User: I have a target, the kinesin light chain from Rotaria sordida (possibly one domain of it), and a 64-residue minibinder to start from.
Target sequence: MGEYSKALSSYERSLEIRKIALPPNHPDLAGSYNNIGSVYDNMDEYSKALSSYERSLEIRKIALPPNHPDFAQSYNNIGIVYNNMGEYSKALSSYERSLKIRKIALPSNHPDLATSYNNIGVVYYNMGEYSKALSFLEKAHEIDRKTLPPNHPHIAQSKRNIDNVKKKM
Starting binder sequence: LRPTTRDDDDGFDDAEDAFDELEEEFREYTRIYEQAKRNGRSREVVEELLRLIGELAAVLAELR

Structure prediction before any mutation:
Amino acid sequence: MGEYSKALSSYERSLEIRKIALPPNHPDLAGSYNNIGSVYDNMDEYSKALSSYERSLEIRKIALPPNHPDFAQSYNNIGIVYNNMGEYSKALSSYERSLKIRKIALPSNHPDLATSYNNIGVVYYNMGEYSKALSFLEKAHEIDRKTLPPNHPHIAQSKRNIDNVKKKM
Amino acid sequence: LRPTTRDDDDGFDDAEDAFDELEEEFREYTRIYEQAKRNGRSREVVEELLRLIGELAAVLAELR
């Protein structure tokens, strides 16, 4: 489908506008590369997605203080791409780096910790490590239940993920 | 059925999400253009910005 190709072309035009208007390594340039990475990931262009996300991360390393939450977003996005590629060890490593930053930067029941736990659980499921997958998915669900409105899609997602893992056990 | 991953807030679920985010970004480009003028950027740079912004506006208008 050409919708993602149109989105990609449009985001590349947006990146060019920002490159002209902003100084090098401005944080908004990292945002542009992150968005391009997401479009490439949706197009199954995983090498290009990784390249874009890594460019975003390099700008963030220059522009932001240590342990800024945006580093965790970058590592989570890289982890998603590695998971989609079937590179589960690399996905797990990326997700664990994301989780480490979030534990330092955020309160212990922050919803972004649930994101990290959910994604680690998914990687363990894909590796066939169902008991570990269940443990992490239950951590994500517990945070979701405590911190999100009852109708939030993440509560339904984490419950479905748990149910799907249990079907394999 | 398989467990699914969770994107952060800046991820896209589909192409419509990507365009919605771009429209939000686009709303600030007038400010970016004015800022380039105030920062003393060359006429060529300012004119190229206006051209790129106009082209992007046309693309976004067609998608509605």
How does this design sit?

Model: Kinesin light chain helps the kinesin motor attach to its cargo. The binder's opening loop runs past the target's Asn118, Tyr125 and Asn161, with its Arg6 paired to the target's Asp144. Its Asp8 pairs with Arg102, and Phe12 nestles among Tyr11, Asn35, Ser38 and Val39. Two helices follow: the first lies along Tyr4, Tyr11, Ser14 and Arg18, while the second sets leucines against Ile17 and Ile20. All of this is modelled, and every change in binding below is a prediction, not a measurement. Mutations are always in the binder.

User: What happens to binding of the target when the binder carries Phe19→Ile/Ile53→Leu/Glu55→Tyr?

Model: In the starting design, Phe19 rests on the target's Lys6 and Ala7, Ile53 covers Ile17, and Glu55 only grazes Arg13. Binding probably deteriorates, so the starting design remains the incumbent. The model finds no dependable placement for this mutant, so its new contacts can't be read. Losing the aromatic ring at 19 may contribute, but the three mutations can't be separated.

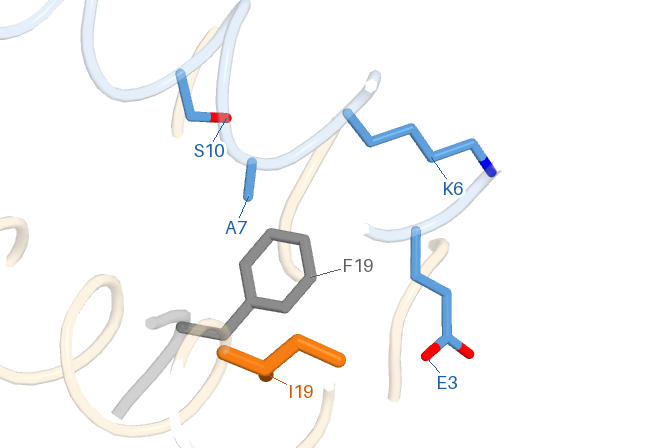
Phe19→Ile in close-up, old side chain gray and new one orange, with the target's Glu3, Lys6, Ala7 and Ser10 in blue. Throughout, dashed lines are the polar contacts of just the one model drawn; the text goes by what most predictions agree on, which may be fewer bonds.

User: Would Asp8→Glu/Glu25→Arg/Leu56→Ala strengthen how the binder grips the target?

Model: Asp8 hydrogen-bonds to the target's Asn76 and pairs with Arg102, though Asp112 is an unfriendly neighbor. Glu25 pairs with Arg18 and hydrogen-bonds to Ser14 and Asn35; Leu56 lies on Ser10 and Ser14. No, the mutant is predicted to weaken the grip, and the incumbent stays. Again the pose is too uncertain to read. A plausible culprit is Arg25, which would put positive charge where the target already has Arg18.

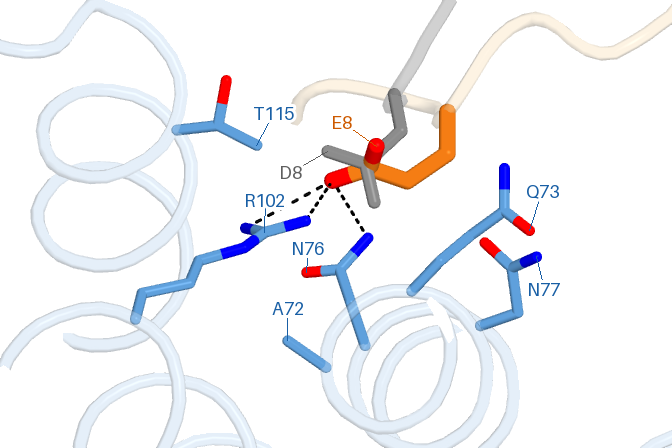
Asp8→Glu in close-up, with the target's Asn76, Asn77, Arg102 and Thr115 among the residues drawn.

User: What happens to binding in the Thr5→Arg/Arg6→Gln/Tyr29→Asp variant?

Model: Thr5 sits on the target's Asn119 and Val122. Arg6 is busier, with its Asp144 salt bridge and contacts to Thr115, Asn118 and His154. Tyr29 touches Ser14 and Ile17. Predicted binding goes up, by a large margin, and this mutant becomes the incumbent. Asp29 keeps Ser14 and Ile17 and adds a salt bridge to Arg18, while Arg5 and Gln6 make only light contact near Asn76. The whole pose shifts, bringing Phe12 onto Tyr4. The new charge pair at 29 may help, but the loop mutations arrive with it.

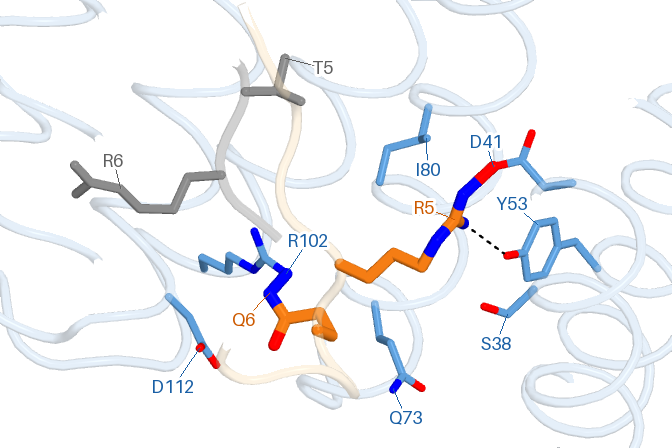
Thr5→Arg and Arg6→Gln in close-up, the old binder laid onto the new pose, near the target's Gln73, Ile80, Arg102 and Asp112.

User: If we swap in the Leu52→Pro/Leu56→Ser/Glu62→Asp variant, does the binder hold onto the target any differently?

Model: Leu52 lies against the target's Glu16 and Ile17, Leu56 against Ser10, and Glu62 just reaches Lys6. Yes, it is predicted to lose hold badly, and the incumbent stays. No trustworthy pose emerges. Proline tends to disrupt helices, and position 52 is inside one, so that is a reasonable suspect among the three.

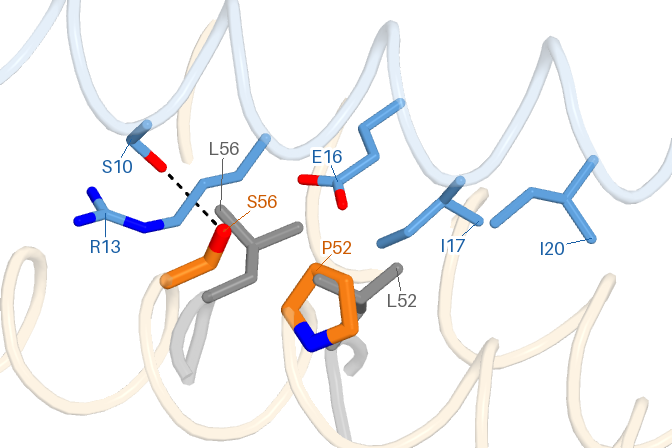
Leu52→Pro and Leu56→Ser in close-up, with the target's Ser10, Arg13, Glu16, Ile17 and Ile20.

User: What happens to binding of the target when the binder carries Leu1→Ser/Arg5→Gln/Gln6→Phe?

Model: Leu1 now covers the target's Val122 and Tyr125, while Arg5 and Gln6 touch their neighbors lightly. Binding probably stays level, and the incumbent is kept. Ser1 has little contact, but Gln5 hydrogen-bonds to Asn83, Asn84 and Tyr95, and Phe6 spreads over Thr115, Asn118, His154 and Gln157. These gains may simply offset the lost oily contact at 1.

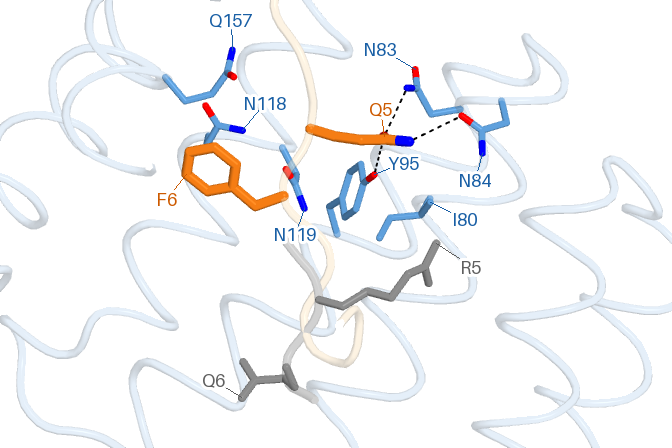
Arg5→Gln and Gln6→Phe in close-up, the old binder laid onto the new pose, near the target's Asn83, Asn84, Tyr95, Asn118 and Gln157.

User: Would Leu56→Met strengthen how the binder grips the target?

Model: Leu56 rests on the target's Ser10. Yes, the mutation is predicted to strengthen binding, and it joins the incumbent. Met56 reaches Arg13 and Ser14 instead, probably helped by its longer, unbranched side chain. Being alone, this mutation owns the result, even though Glu28 elsewhere loses its salt bridge with Arg18.

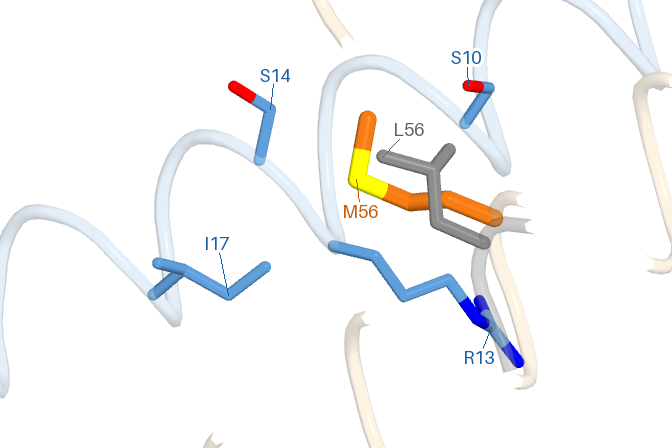
Leu56→Met in close-up, with the target's Ser10, Arg13, Ser14 and Ile17.

User: What happens to binding in the Asp7→Glu/Glu21→Gln/Glu25→Asp variant?

Model: In the shifted pose, Asp7 is the residue paired with the target's Arg102, near Asp112. Glu21 brushes Tyr11, and Glu25 contacts Tyr11, Ser14 and Arg18. Binding likely goes up, and all three mutations are carried forward. Glu7 loses its steady contacts, but Gln21 settles on Tyr11, and Asp25 keeps the Arg18 salt bridge while hydrogen-bonding to Asn35. Keeping a negative charge opposite Arg18 makes sense, though the gain can't be assigned to one mutation.

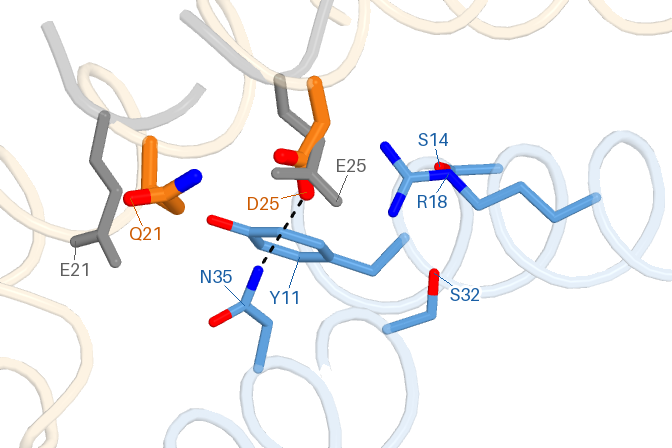
Glu21→Gln and Glu25→Asp in close-up, with the target's Tyr11, Ser14, Arg18 and Asn35 among the residues drawn.

User: If we swap in the Leu1→Ser/Ala18→Gln/Glu48→Arg variant, does the binder hold on any differently?

Model: Leu1 covers the target's Val122, Tyr125 and Asn161. Ala18 bonds to Tyr11 through its backbone, and Glu48 sits awkwardly near Glu16, another negative charge. Not really; predicted binding is about the same, and the incumbent stays. Arg48 now pairs with Glu16, and Gln18 lies on Ala7 and Tyr11, but Ser1 touches nothing steadily and Thr4 loses its hydrogen bonds. The better charge match may be cancelled by those losses.

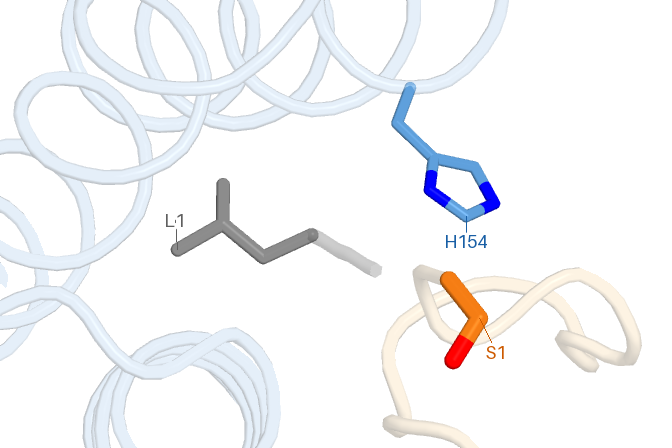
Leu1→Ser in close-up, the old binder laid onto the new pose, with the target's His154.

User: What happens to binding of the target when the binder carries Phe12→Leu?

Model: Phe12 fills the space among the target's Tyr11, Asn35, Ser38 and Val39, and its backbone bonds to Asn42. Binding probably deteriorates, so Phe12 stays in the incumbent. Leu12 keeps most of these contacts but loses Val39. The likely reason is size: leucine is smaller and has no aromatic ring.

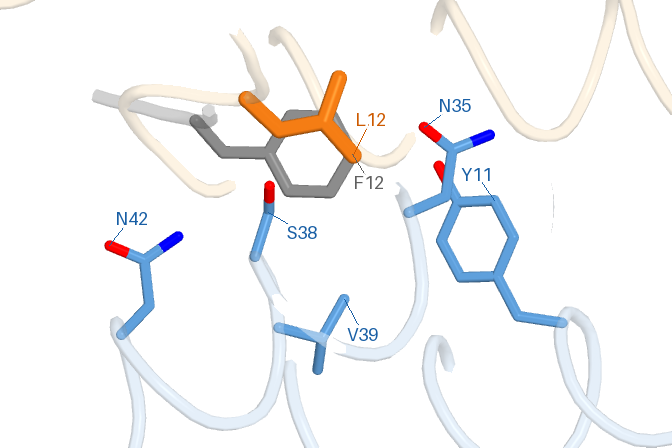
Phe12→Leu in close-up, with the target's Tyr11, Asn35, Ser38, Val39 and Asn42.

User: Would Asp14→Ile/Leu22→Tyr/Arg41→Ala strengthen the grip?

Model: Asp14 skims the target's Tyr4, Leu22 lies on Ser10 and Tyr11, and Arg41 hydrogen-bonds to the backbone of Ile20. No, the predicted grip is far weaker, and the incumbent stays. Ile14 does settle on Tyr4, but Tyr22 loses Tyr11, Ala41 touches nothing steadily, and Phe12 slips away from Asn35 and Ser38. Alanine cannot replace arginine's side-chain hydrogen bond, which may be part of the damage.

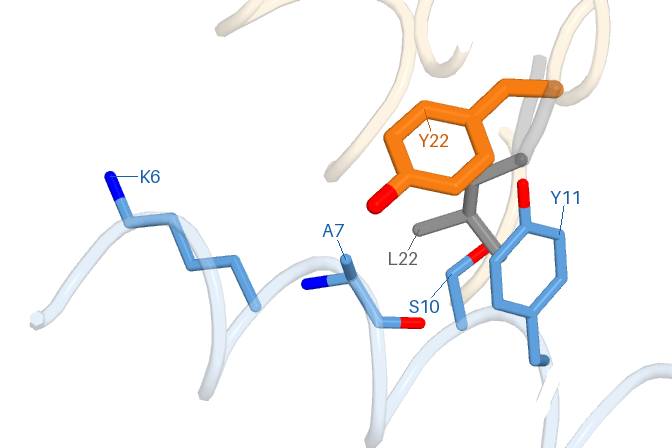
Leu22→Tyr in close-up, with the target's Lys6, Ala7, Ser10 and Tyr11.

User: What happens to binding in the Leu1→Ser/Asp10→Ser/Leu49→Trp variant?

Model: Leu1 is on the same Val122 and Tyr125 patch of the target, Asp10 hydrogen-bonds to Asn76, and Leu49 sits among Ile17, Ile20 and Ala21. Predicted binding goes down sharply, and the incumbent is unchanged. The pose can't be trusted, so contacts don't explain the fall. Tryptophan's bulk at 49 is one possible cause.

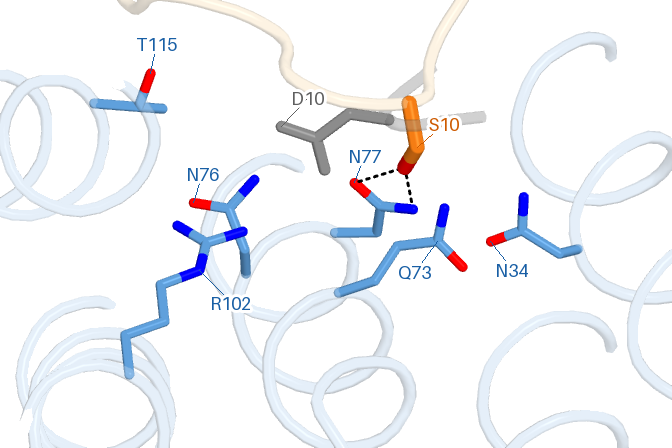
Asp10→Ser in close-up, with the target's Asn34, Gln73, Asn76 and Arg102 among the residues drawn.

User: If we swap in Phe12→Leu/Ala15→Leu/Ala18→Gln, does the binder hold on any differently?

Model: Phe12 has the contacts described earlier, Ala15 sits on the target's Tyr4, and Ala18 offers its backbone to Tyr11. Not really; binding is expected to stay about the same, and the incumbent remains. Leu12 loses Tyr11 and Val39, but Leu15 adds Glu3, and Gln18 packs on Val39 while hydrogen-bonding to Tyr11 and Ser38. The larger side chains at 15 and 18 may compensate for the smaller one at 12.

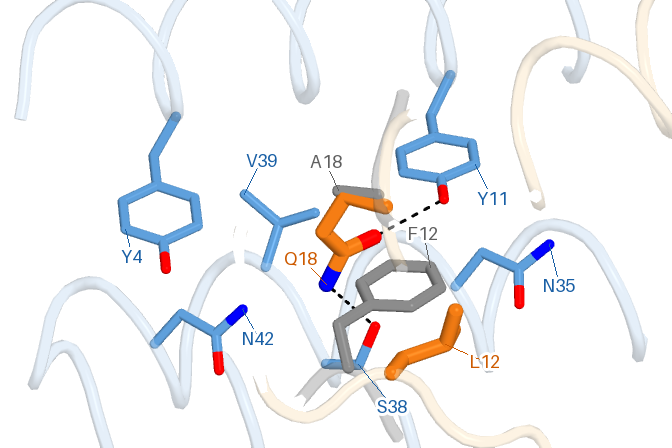
Phe12→Leu and Ala18→Gln in close-up, with the target's Tyr4, Tyr11, Ser38, Val39 and Asn42 among the residues drawn.

User: What happens to binding of the target when the binder carries Leu52→Glu?

Model: Leu52 lies across the target's Arg13, Glu16 and Ile17. Binding probably deteriorates, and the incumbent keeps its leucine. Glu52 gains a salt bridge to Arg13 and still touches Ile17, yet loses Glu16. The new charge pair apparently doesn't repay the lost oily contact.

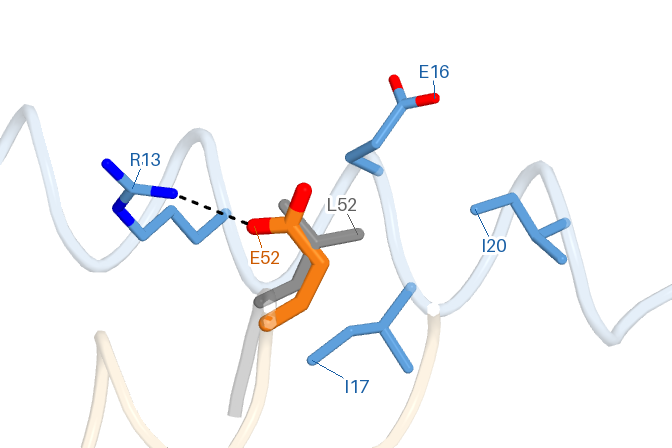
Leu52→Glu in close-up, with the target's Arg13, Glu16, Ile17 and Ile20.

User: Would Thr4→Met strengthen how the binder grips the target?

Model: Thr4 hydrogen-bonds to the target's Asn118 and, through its backbone, to Asn119. No, predicted binding stays roughly where it was, so the incumbent stands. Met4 moves into the oily patch of Val122, Tyr125, Leu137 and Val165, but Leu1 loses its place there. One oily residue seems to have replaced another.

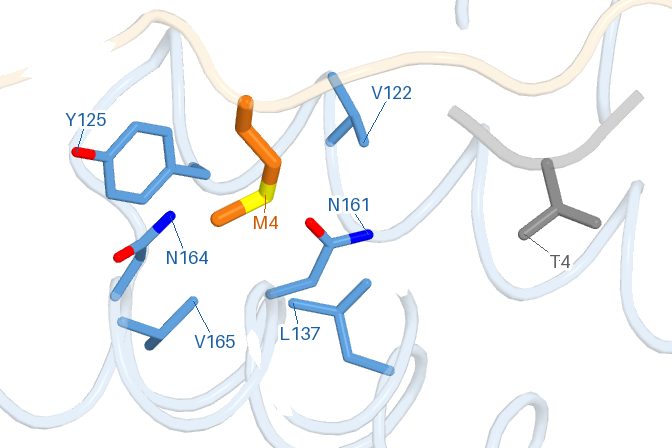
Thr4→Met in close-up, the old binder laid onto the new pose, with the target's Val122, Tyr125, Leu137, Asn161 and Val165.

User: What happens to binding in the Glu55→Leu/Met56→Gly/Glu62→Arg variant?

Model: Glu55 pairs with the target's Arg13, Met56 lies on Ser14, and Glu62 pairs with Lys6. Binding likely goes down, by a wide margin, and the incumbent stays. Leu55 still touches Arg13 but without the salt bridge, Gly56 barely makes contact, and Arg62 has no steady partner. Two favorable charge pairs are gone, a likely cause, though Met56 is lost too.

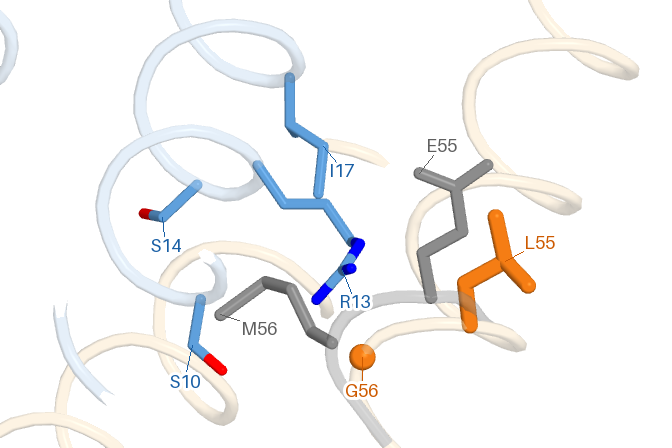
Glu55→Leu and Met56→Gly in close-up, with the target's Ser10, Arg13, Ser14 and Ile17.

User: If we swap in Leu1→Ser/Arg5→Pro/Leu49→Ile, does the binder hold on any differently?

Model: Leu1 is on the target's Val122, Tyr125 and Asn161, Arg5 grazes Thr115 and His154, and Leu49 covers Ile17, Ile20 and Ala21. Not really; the prediction is level, and the incumbent is retained. Ser1 and Pro5 make backbone hydrogen bonds to Asn164 and Gln157, and Ile49 keeps both isoleucines. Isoleucine is about as oily as leucine, which fits the small effect.

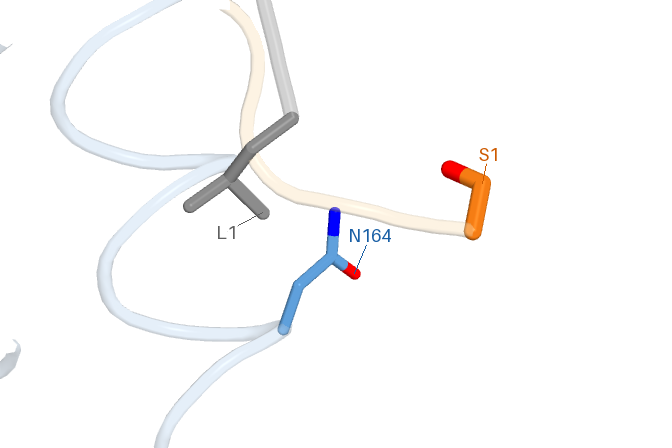
Leu1→Ser in close-up, the old binder laid onto the new pose, with the target's Asn164.

User: Which design is best overall, then?

Model: It is the incumbent carrying Thr5→Arg, Arg6→Gln, Asp7→Glu, Glu21→Gln, Glu25→Asp, Tyr29→Asp and Leu56→Met, predicted to bind far better than the start.
Final binder sequence: LRPTRQEDDDGFDDAEDAFDQLEEDFREDTRIYEQAKRNGRSREVVEELLRLIGEMAAVLAELR

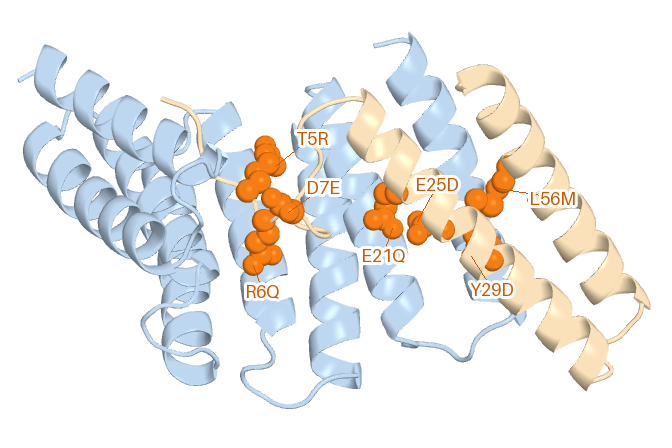
The whole final complex, target pale blue and binder pale orange, with the side chains that differ from the start as orange spheres.

User: What does this target want from a binder?

Model: The predictions favor an aromatic residue at 12, against Tyr11, Ser38 and Val39; leucine there does worse alone, though changes at 15 and 18 seem to cover for it. They favor an oily residue at 52 over Ile17, where glutamate alone costs binding, and methionine at 56. At 49, isoleucine is tolerated in company, while tryptophan appears in a failing trio.

Charge should oppose the target's. Acids at 25 and 29 suit Arg18, and those at 55 and 62 suit Arg13 and Lys6, though these positions were only tested in groups. Avoid placing arginine at 25 or 62. Keeping Leu22 and Arg41 also looks prudent, on similarly shared evidence.

The opening loop is more forgiving: Thr4→Met alone is neutral, and changes at 1 and 5 appear in several level mutants. Effort is better spent on the helices and Phe12.